# Mutating a minibinder against a bacterial DUF4303 domain-containing protein

Target, a bacterial DUF4303 domain-containing protein: MKMDGLRMEFADFEQKLKENLAELVGQVLQAEAHVTYIGFVTTDDFYGAFVTYNQVGEENIWEHFEWKKGLSPDFLYQPLVDVVEKNEKINFMEPSKEKWQFAETLIEVFREQLQQLPDAIFTRPGYDRNELIFFMTVSDGDYMDEMMIESVERFNSKKAISRCLGTGWKNFKTREQLPSCLFFCLF

Starting binder: SKEELEEILEELKEIKEELKEELEEFFEETKKGKEFDPDKFIDITSAIARTQDGIQEVERLLAQ

A model of the two together, with the target as the first chain:
């Protein structure tokens, strides 16, 4: 599938994000006094997503599966499932170029909508966006680390990354995965 | 047989609907402040996905 064609199949999902993402992020930022990390986590076959979040203190976003705070809004389920079901020719159970292209497109859709969030969502509850980290990954399965790395770098300012993630993040990137190198060898 | 495949298809669709109701209950519980359980989300959505895979395979066989 061509990237442009695939991107257009996300149009309905993108519209749902545009309509609902601001309220969702606002709910997270008001639910806790000191949220630092907000993750959008999908399944190995992209069959829906949920939001998990955590406060300053224990900041290992690569261990988000241990976090106990989250939301599962229905606009992250059915509209995403609809995109997956339109792409039945992609075998989501195995790593592939097409599966990775799907993951990258999903990240780009989120990146565009996150960049358009009104400043008031952050400033009203007293947050500085440069002290927040957004990320996207799969809960378990193919491309978990690659999606994490790409989404952190594409969703957040270098200032936020430096302030919030520090040396642990640098060690994680170096030790676990180089995004293009390992995937290229596998394909 | 075609009749057997159609019965299987209907059973799979009923299972999918029951799982979707379970997922809706999960969404409502989370809204009410129950501690979020990502493993339960994954278990329910994975079951729906596998049921959908079965539906698609039976539909493919019926189309032959």

All structures and binding effects described here were computed, and none were measured.

## Glu35Leu + Ile42Glu

Glu35Leu + Ile42Glu was predicted to impair binding. Glu35, in the loop between the binder's helices, had only grazed target Lys68, and leucine found no lasting partner. In helix 2, Ile42 had packed against target Ser139; glutamate hydrogen-bonded to that serine and lay against target Phe50. Elsewhere, binder Lys16 gained a salt bridge to target Glu85, while binder Gln56 lost its hydrogen bond to target Glu88.

Placing a charge beside an aromatic ring may have cost more than the new bonds repaid, though the two mutations were not separated. The starting design remained the parent.

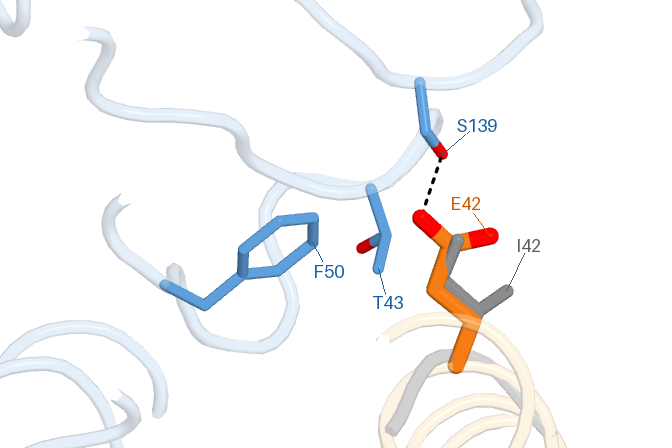
Ile42Glu near target Thr43, Phe50 and Ser139, with the old side chain in gray, the new one in orange and target residues in blue. Only one of the repeated predictions is pictured each time, with dashes for its possible hydrogen bonds; the text counts only contacts that most of the models share.

## Lys20Leu

Lys20Leu left predicted affinity about the same. In helix 1, lysine had brushed target Gln78, and leucine brushed target Tyr77 instead. The position probably lay too far toward the rim for a hydrophobic side chain to bury much surface. The mutation was not kept.

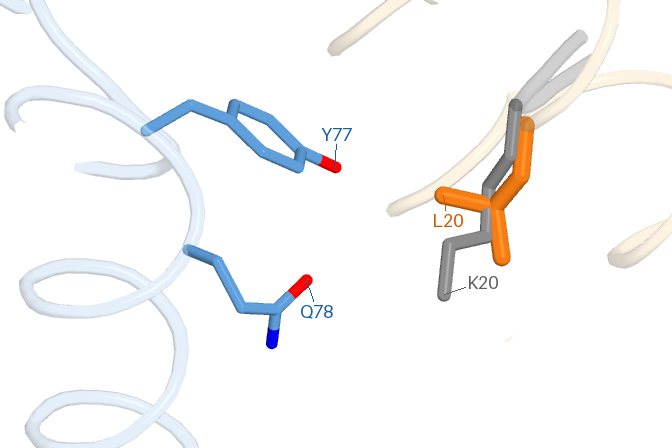
Lys20Leu with target Tyr77 and Gln78.

## Lys20Glu + Leu23Tyr

Predicted affinity increased with Lys20Glu + Leu23Tyr. Glu20 gave up the faint contact with target Gln78 and made no stable replacement. One turn along helix 1, Tyr23 packed against target Tyr77, as leucine had. Binder Lys16 gained a salt bridge to target Glu85, and binder Ile42 and Thr45 settled against target Thr43 and Tyr47, respectively. Binder Phe27 left target Ser72, and the hydrogen bond from binder Gln56 to target Glu88 disappeared.

A broad aromatic ring might cover Tyr77 better than leucine, although this mutant alone could not assign the credit. It became the parent, carrying both mutations.

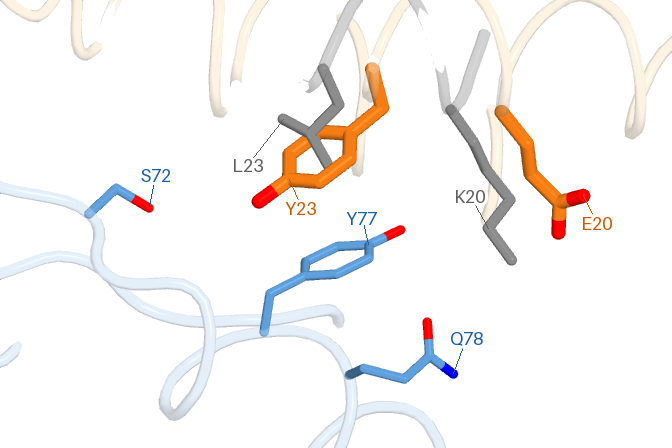
Leu23Tyr and Lys20Glu with target Ser72, Tyr77 and Gln78.

## Tyr23Phe

Tyr23Phe came out behind in the prediction. Phenylalanine still rested on target Tyr77, and the only contact lost was a distant one, between binder Asp53 and target Met93. Since the mutation removed just a hydroxyl, that group appeared to matter, perhaps through its added reach or polarity. No hydrogen bond from Tyr23 accounted for the effect. The parent kept tyrosine.

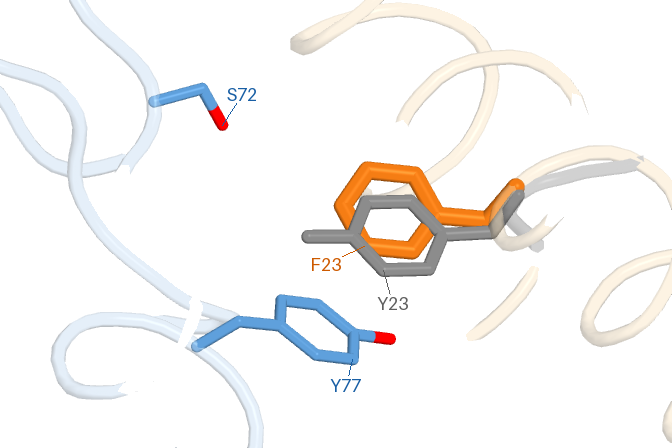
Tyr23Phe with target Ser72 and Tyr77.

## Phe27Met + Ile48Leu + Glu59Arg

Phe27Met + Ile48Leu + Glu59Arg was predicted to strengthen binding. In helix 1, Phe27 had lain against target Pro73 and Asp74, whereas methionine lay against target Ser72, and nearby binder Lys31 formed a salt bridge to Asp74. In helix 2, Leu48 preserved isoleucine's packing on target Tyr47, and position 59 had no persistent partner before or after. Binder Arg50 gained packing with target Met93, as did binder Gln52 with Tyr47. The contacts of binder Ile42 with target Thr43 and binder Thr45 with Tyr47 were lost.

Removing the ring may have opened Asp74 to the lysine. Leucine also favors helices more than isoleucine, and arginine could suit the acidic target surface nearby. No single contribution was isolated, and all three mutations passed into the new parent.

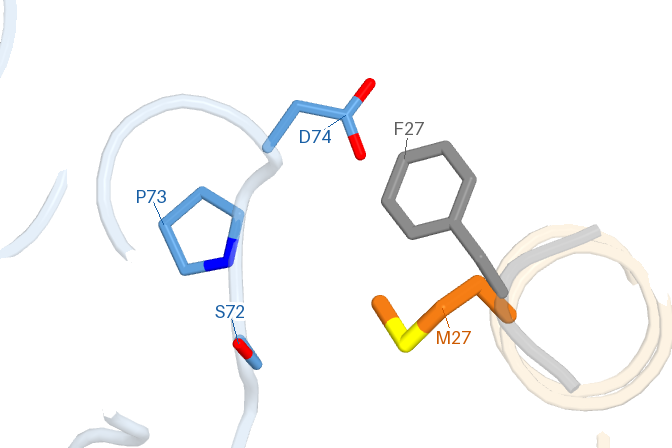
Phe27Met with target Ser72, Pro73 and Asp74.

## Ala49Gly

Ala49Gly was predicted to improve binding. Alanine in helix 2 had packed against target Asp45 and Tyr47, which glycine touched only lightly. Binder Phe41 lost contact with target Gly48, binder Arg50 left target Met93, and binder Asp53 came close to the like charge of target Asp45.

These contacts did not explain the gain, and glycine usually destabilizes a helix. Possibly the methyl group had crowded the target loop, and removing it let the helix seat more comfortably. This mutant became the parent.

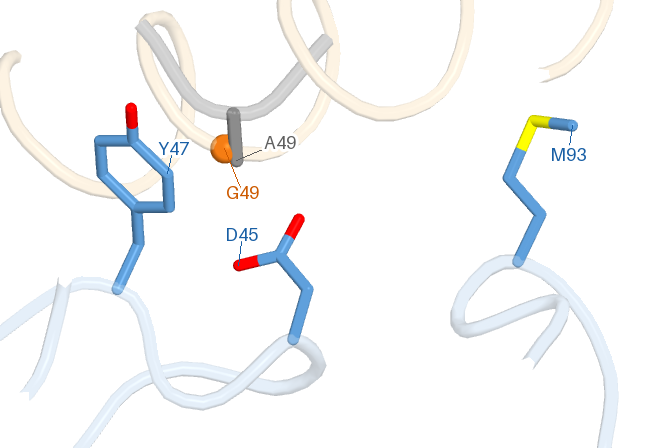
Ala49Gly with target Asp45, Tyr47 and Met93.

## Tyr23Gln

With Tyr23Gln, predicted affinity decreased. Glutamine still reached target Tyr77, and binder Phe41 regained target Gly48. A flexible amide offered polarity without a broad ring. Taken with Tyr23Phe, this suggested that the site preferred the ring and hydroxyl together. The mutation was dropped.

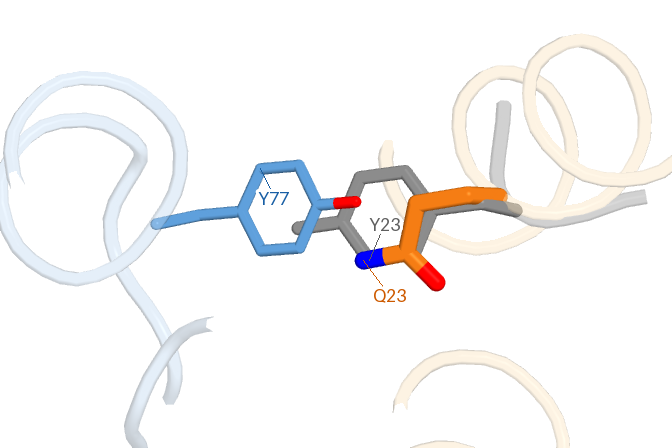
Tyr23Gln with target Tyr77.

## Tyr23Met + Phe36Val + Leu48Trp

Tyr23Met + Phe36Val + Leu48Trp was predicted to weaken binding severely. The mutant could not be placed reliably on the target, so its contacts were unknown. In the parent, Tyr23 had covered target Tyr77, loop residue Phe36 had rested on target Phe50, Gly70, Leu71 and Ser72, and Leu48 had met target Tyr47.

Removing rings at two sites while adding a bulky indole at another plausibly disrupted the fit, but the blame could not be divided. The parent was unchanged.

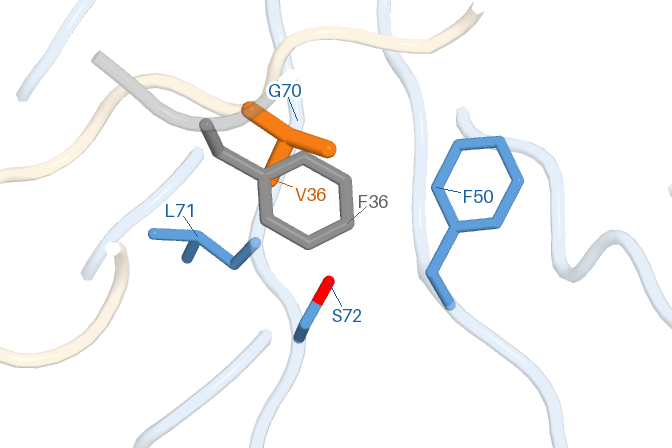
Phe36Val with target Phe50, Gly70, Leu71 and Ser72.

## Met27Thr

Met27Thr made no appreciable difference to predicted binding. The shorter threonine lost methionine's contact with target Ser72. Meanwhile, binder Phe41 met target Gly48, and binder Arg50 formed salt bridges to target Asp44 and Asp45. Either these gains offset the loss or methionine's packing had contributed little. Met27 was retained.

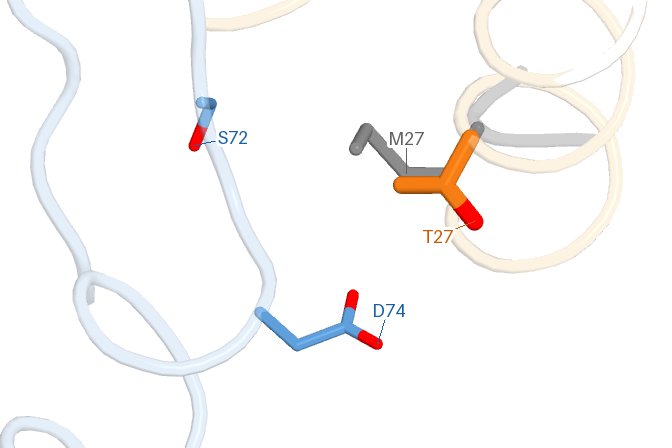
Met27Thr with target Ser72 and Asp74.

## Pro38Asn + Phe41Met

Predicted affinity fell sharply with Pro38Asn + Phe41Met. Near the start of helix 2, Pro38 had packed against target Phe50 and Trp67. Asparagine instead hydrogen-bonded to target Thr52 and the backbone of target His64, and leaned on target Phe65. Met41 kept phenylalanine's contacts with target Phe50 and Ser72 but lost target Ala49. Binder Lys16 gained a hydrogen bond to target Tyr47 and binder Leu48 reached target Tyr77, while the salt bridge from binder Lys31 to target Asp74 broke.

The altered partners suggested a shifted binder, with new hydrogen bonds failing to replace rigid, nonpolar packing around Phe50. Neither mutation was tested alone, and neither was kept.

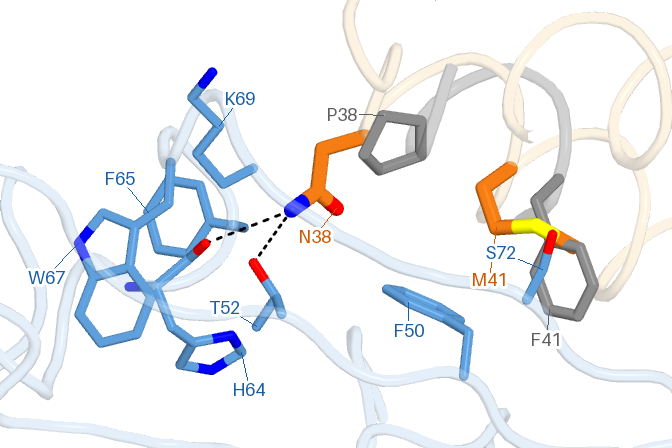
Pro38Asn and Phe41Met with target Phe50, Thr52, His64, Phe65, Trp67, Lys69 and Ser72.

## Phe36Ile + Ser46Ala + Arg59Asn

Phe36Ile + Ser46Ala + Arg59Asn came out behind the parent in the prediction. Ile36 kept the loop's contacts with target Phe50, Gly70, Leu71 and Ser72 and added a backbone-to-backbone hydrogen bond with Gly70. In helix 2, Ser46 had skimmed target Thr43 and Asp45, while alanine skimmed only Thr43. Asn59 lost arginine's slight contact with target Glu88. Binder Glu35 gained a hydrogen bond to target Tyr53 and packing on Leu71, and binder Lys16 bonded to target Tyr47, but the bridge between binder Lys31 and target Asp74 was lost.

Isoleucine may have filled the loop site less well than a flat ring, though the lost bridge or positive charge could also have mattered. The parent stood.

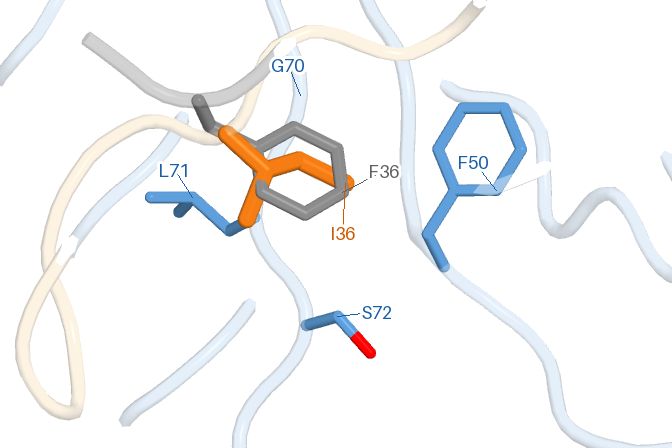
Phe36Ile with target Phe50, Gly70, Leu71 and Ser72.

## Arg60Leu

Predicted affinity was essentially unchanged by Arg60Leu. Near the end of helix 2, arginine had donated a hydrogen bond to the backbone of target Glu88, a residue that leucine merely grazed. Binder Lys16 gained a hydrogen bond to target Tyr47. The arginine's bond was probably worth little at an edge where water could compete. The mutation was not adopted.

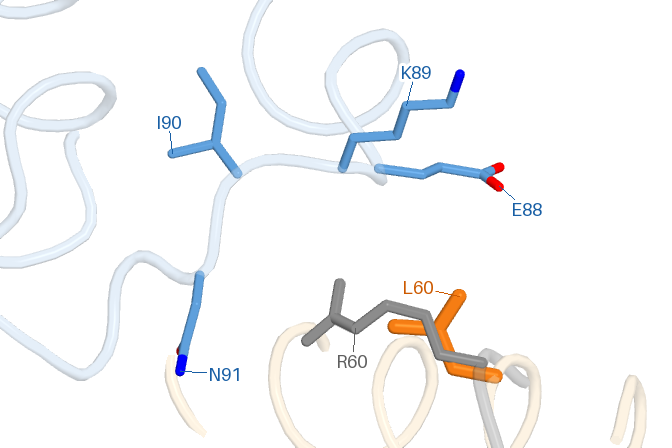
Arg60Leu with target Glu88, Lys89, Ile90 and Asn91.

## Arg60Asn

Arg60Asn was about level with the parent in the prediction. Asparagine also gave up the backbone bond and only brushed target Glu88, this time with no gain elsewhere. That supported the reading that this bond was dispensable. Arg60 stayed.

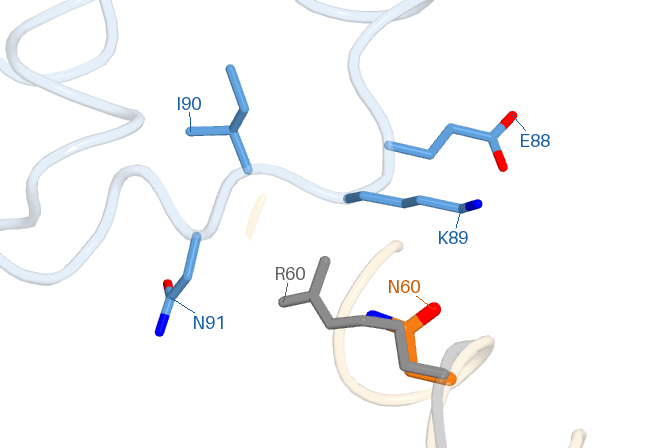
Arg60Asn with target Glu88, Lys89, Ile90 and Asn91.

## Phe41Tyr

Phe41Tyr had a neutral effect on predicted binding. Tyrosine preserved the ring's packing on target Ala49, Phe50 and Ser72 and added hydrogen bonds to Ser72 and the Ala49 backbone. Binder Lys16 also bonded to target Tyr47. The new bonds may only have repaid the cost of stripping water from the hydroxyl. The parent kept Phe41.

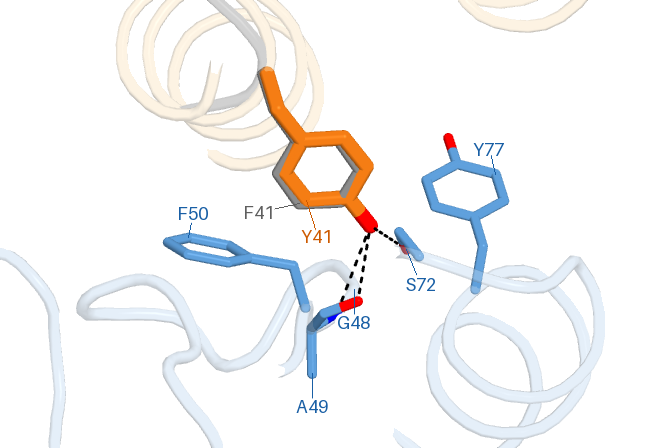
Phe41Tyr with target Gly48, Ala49, Phe50, Ser72 and Tyr77.

## Tyr23His + Phe36Ile + Asp53Glu

Tyr23His + Phe36Ile + Asp53Glu was predicted to impair binding greatly. His23 remained against target Tyr77. Ile36 again kept phenylalanine's partners and added the backbone bond to target Gly70. In helix 2, Glu53 retained aspartate's packing on target Met93 without its close approach to target Asp45. Binder Glu35 gained a hydrogen bond to target Tyr53 and contact with target Lys69.

The contacts gave no clear reason for so large a drop. Smaller side chains at 23 and 36 may have fitted less well, consistent with earlier mutants, but no mutation was isolated. All three were discarded.

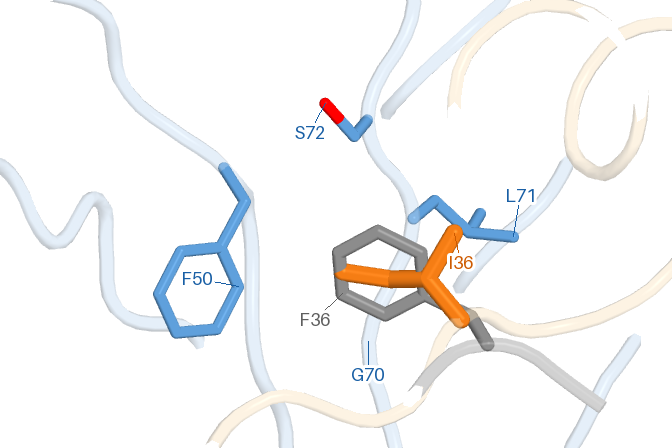
Phe36Ile with target Phe50, Gly70, Leu71 and Ser72.

## Glu4Ile

Glu4Ile neither raised nor lowered predicted affinity noticeably. The position lay early in helix 1, where neither side chain engaged the target, which probably explained the indifference. Binder Pro38 picked up a contact with target Lys69. The mutation was not kept.

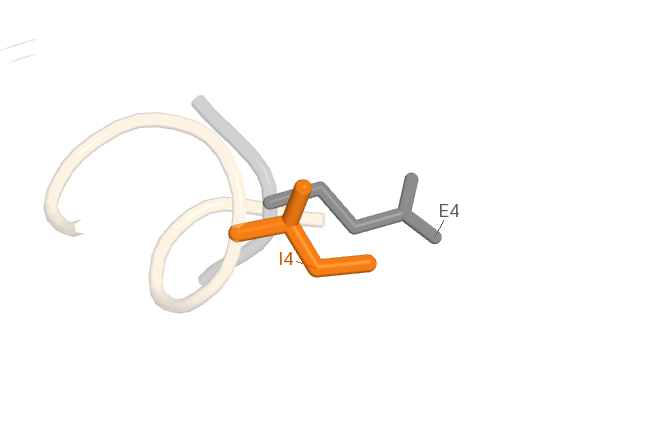
Glu4Ile, with no target residue close enough to be drawn.

## The best design

The Ala49Gly mutant was the best overall, carrying Lys20Glu + Leu23Tyr + Phe27Met + Ile48Leu + Ala49Gly + Glu59Arg. It came out far ahead of the starting design in the prediction, and its interface was modelled with confidence.

Final binder: SKEELEEILEELKEIKEELEEEYEEFMEETKKGKEFDPDKFIDITSALGRTQDGIQEVRRLLAQ

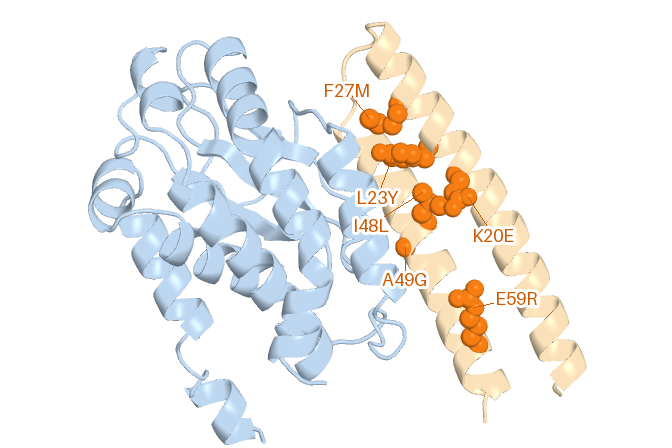
The whole final complex, with the target in pale blue, the binder in pale orange and side chains that differ from the start as orange spheres.

## What this target wants from a binder

The predictions favored close packing around the target's aromatic residues. Against target Tyr77, they preferred tyrosine at binder position 23, supported by binder Thr45; phenylalanine and glutamine each fell short. Around target Phe50, they favored binder Phe36, Pro38, Ile42 and an aromatic ring at 41, where tyrosine served about as well as phenylalanine. Every mutant that replaced residue 36, 38 or 42 fell behind in the prediction, though always alongside other mutations.

Against target Tyr47, the favored arrangement was a medium aliphatic side chain at binder position 48 and glycine rather than alanine at 49. At the edges, binder Lys16 and Lys31 paired with target Glu85 and Asp74, and loss of the latter bridge accompanied two predicted declines. Binder positions 4, 20, 27 and 60 tolerated the single substitutions tried.

The predictions argued against shrinking the rings at binder positions 23 and 36, and against trading nonpolar packing near target Phe50 for polar contacts. Extra hydrogen bonds alone were no reliable route to higher predicted affinity.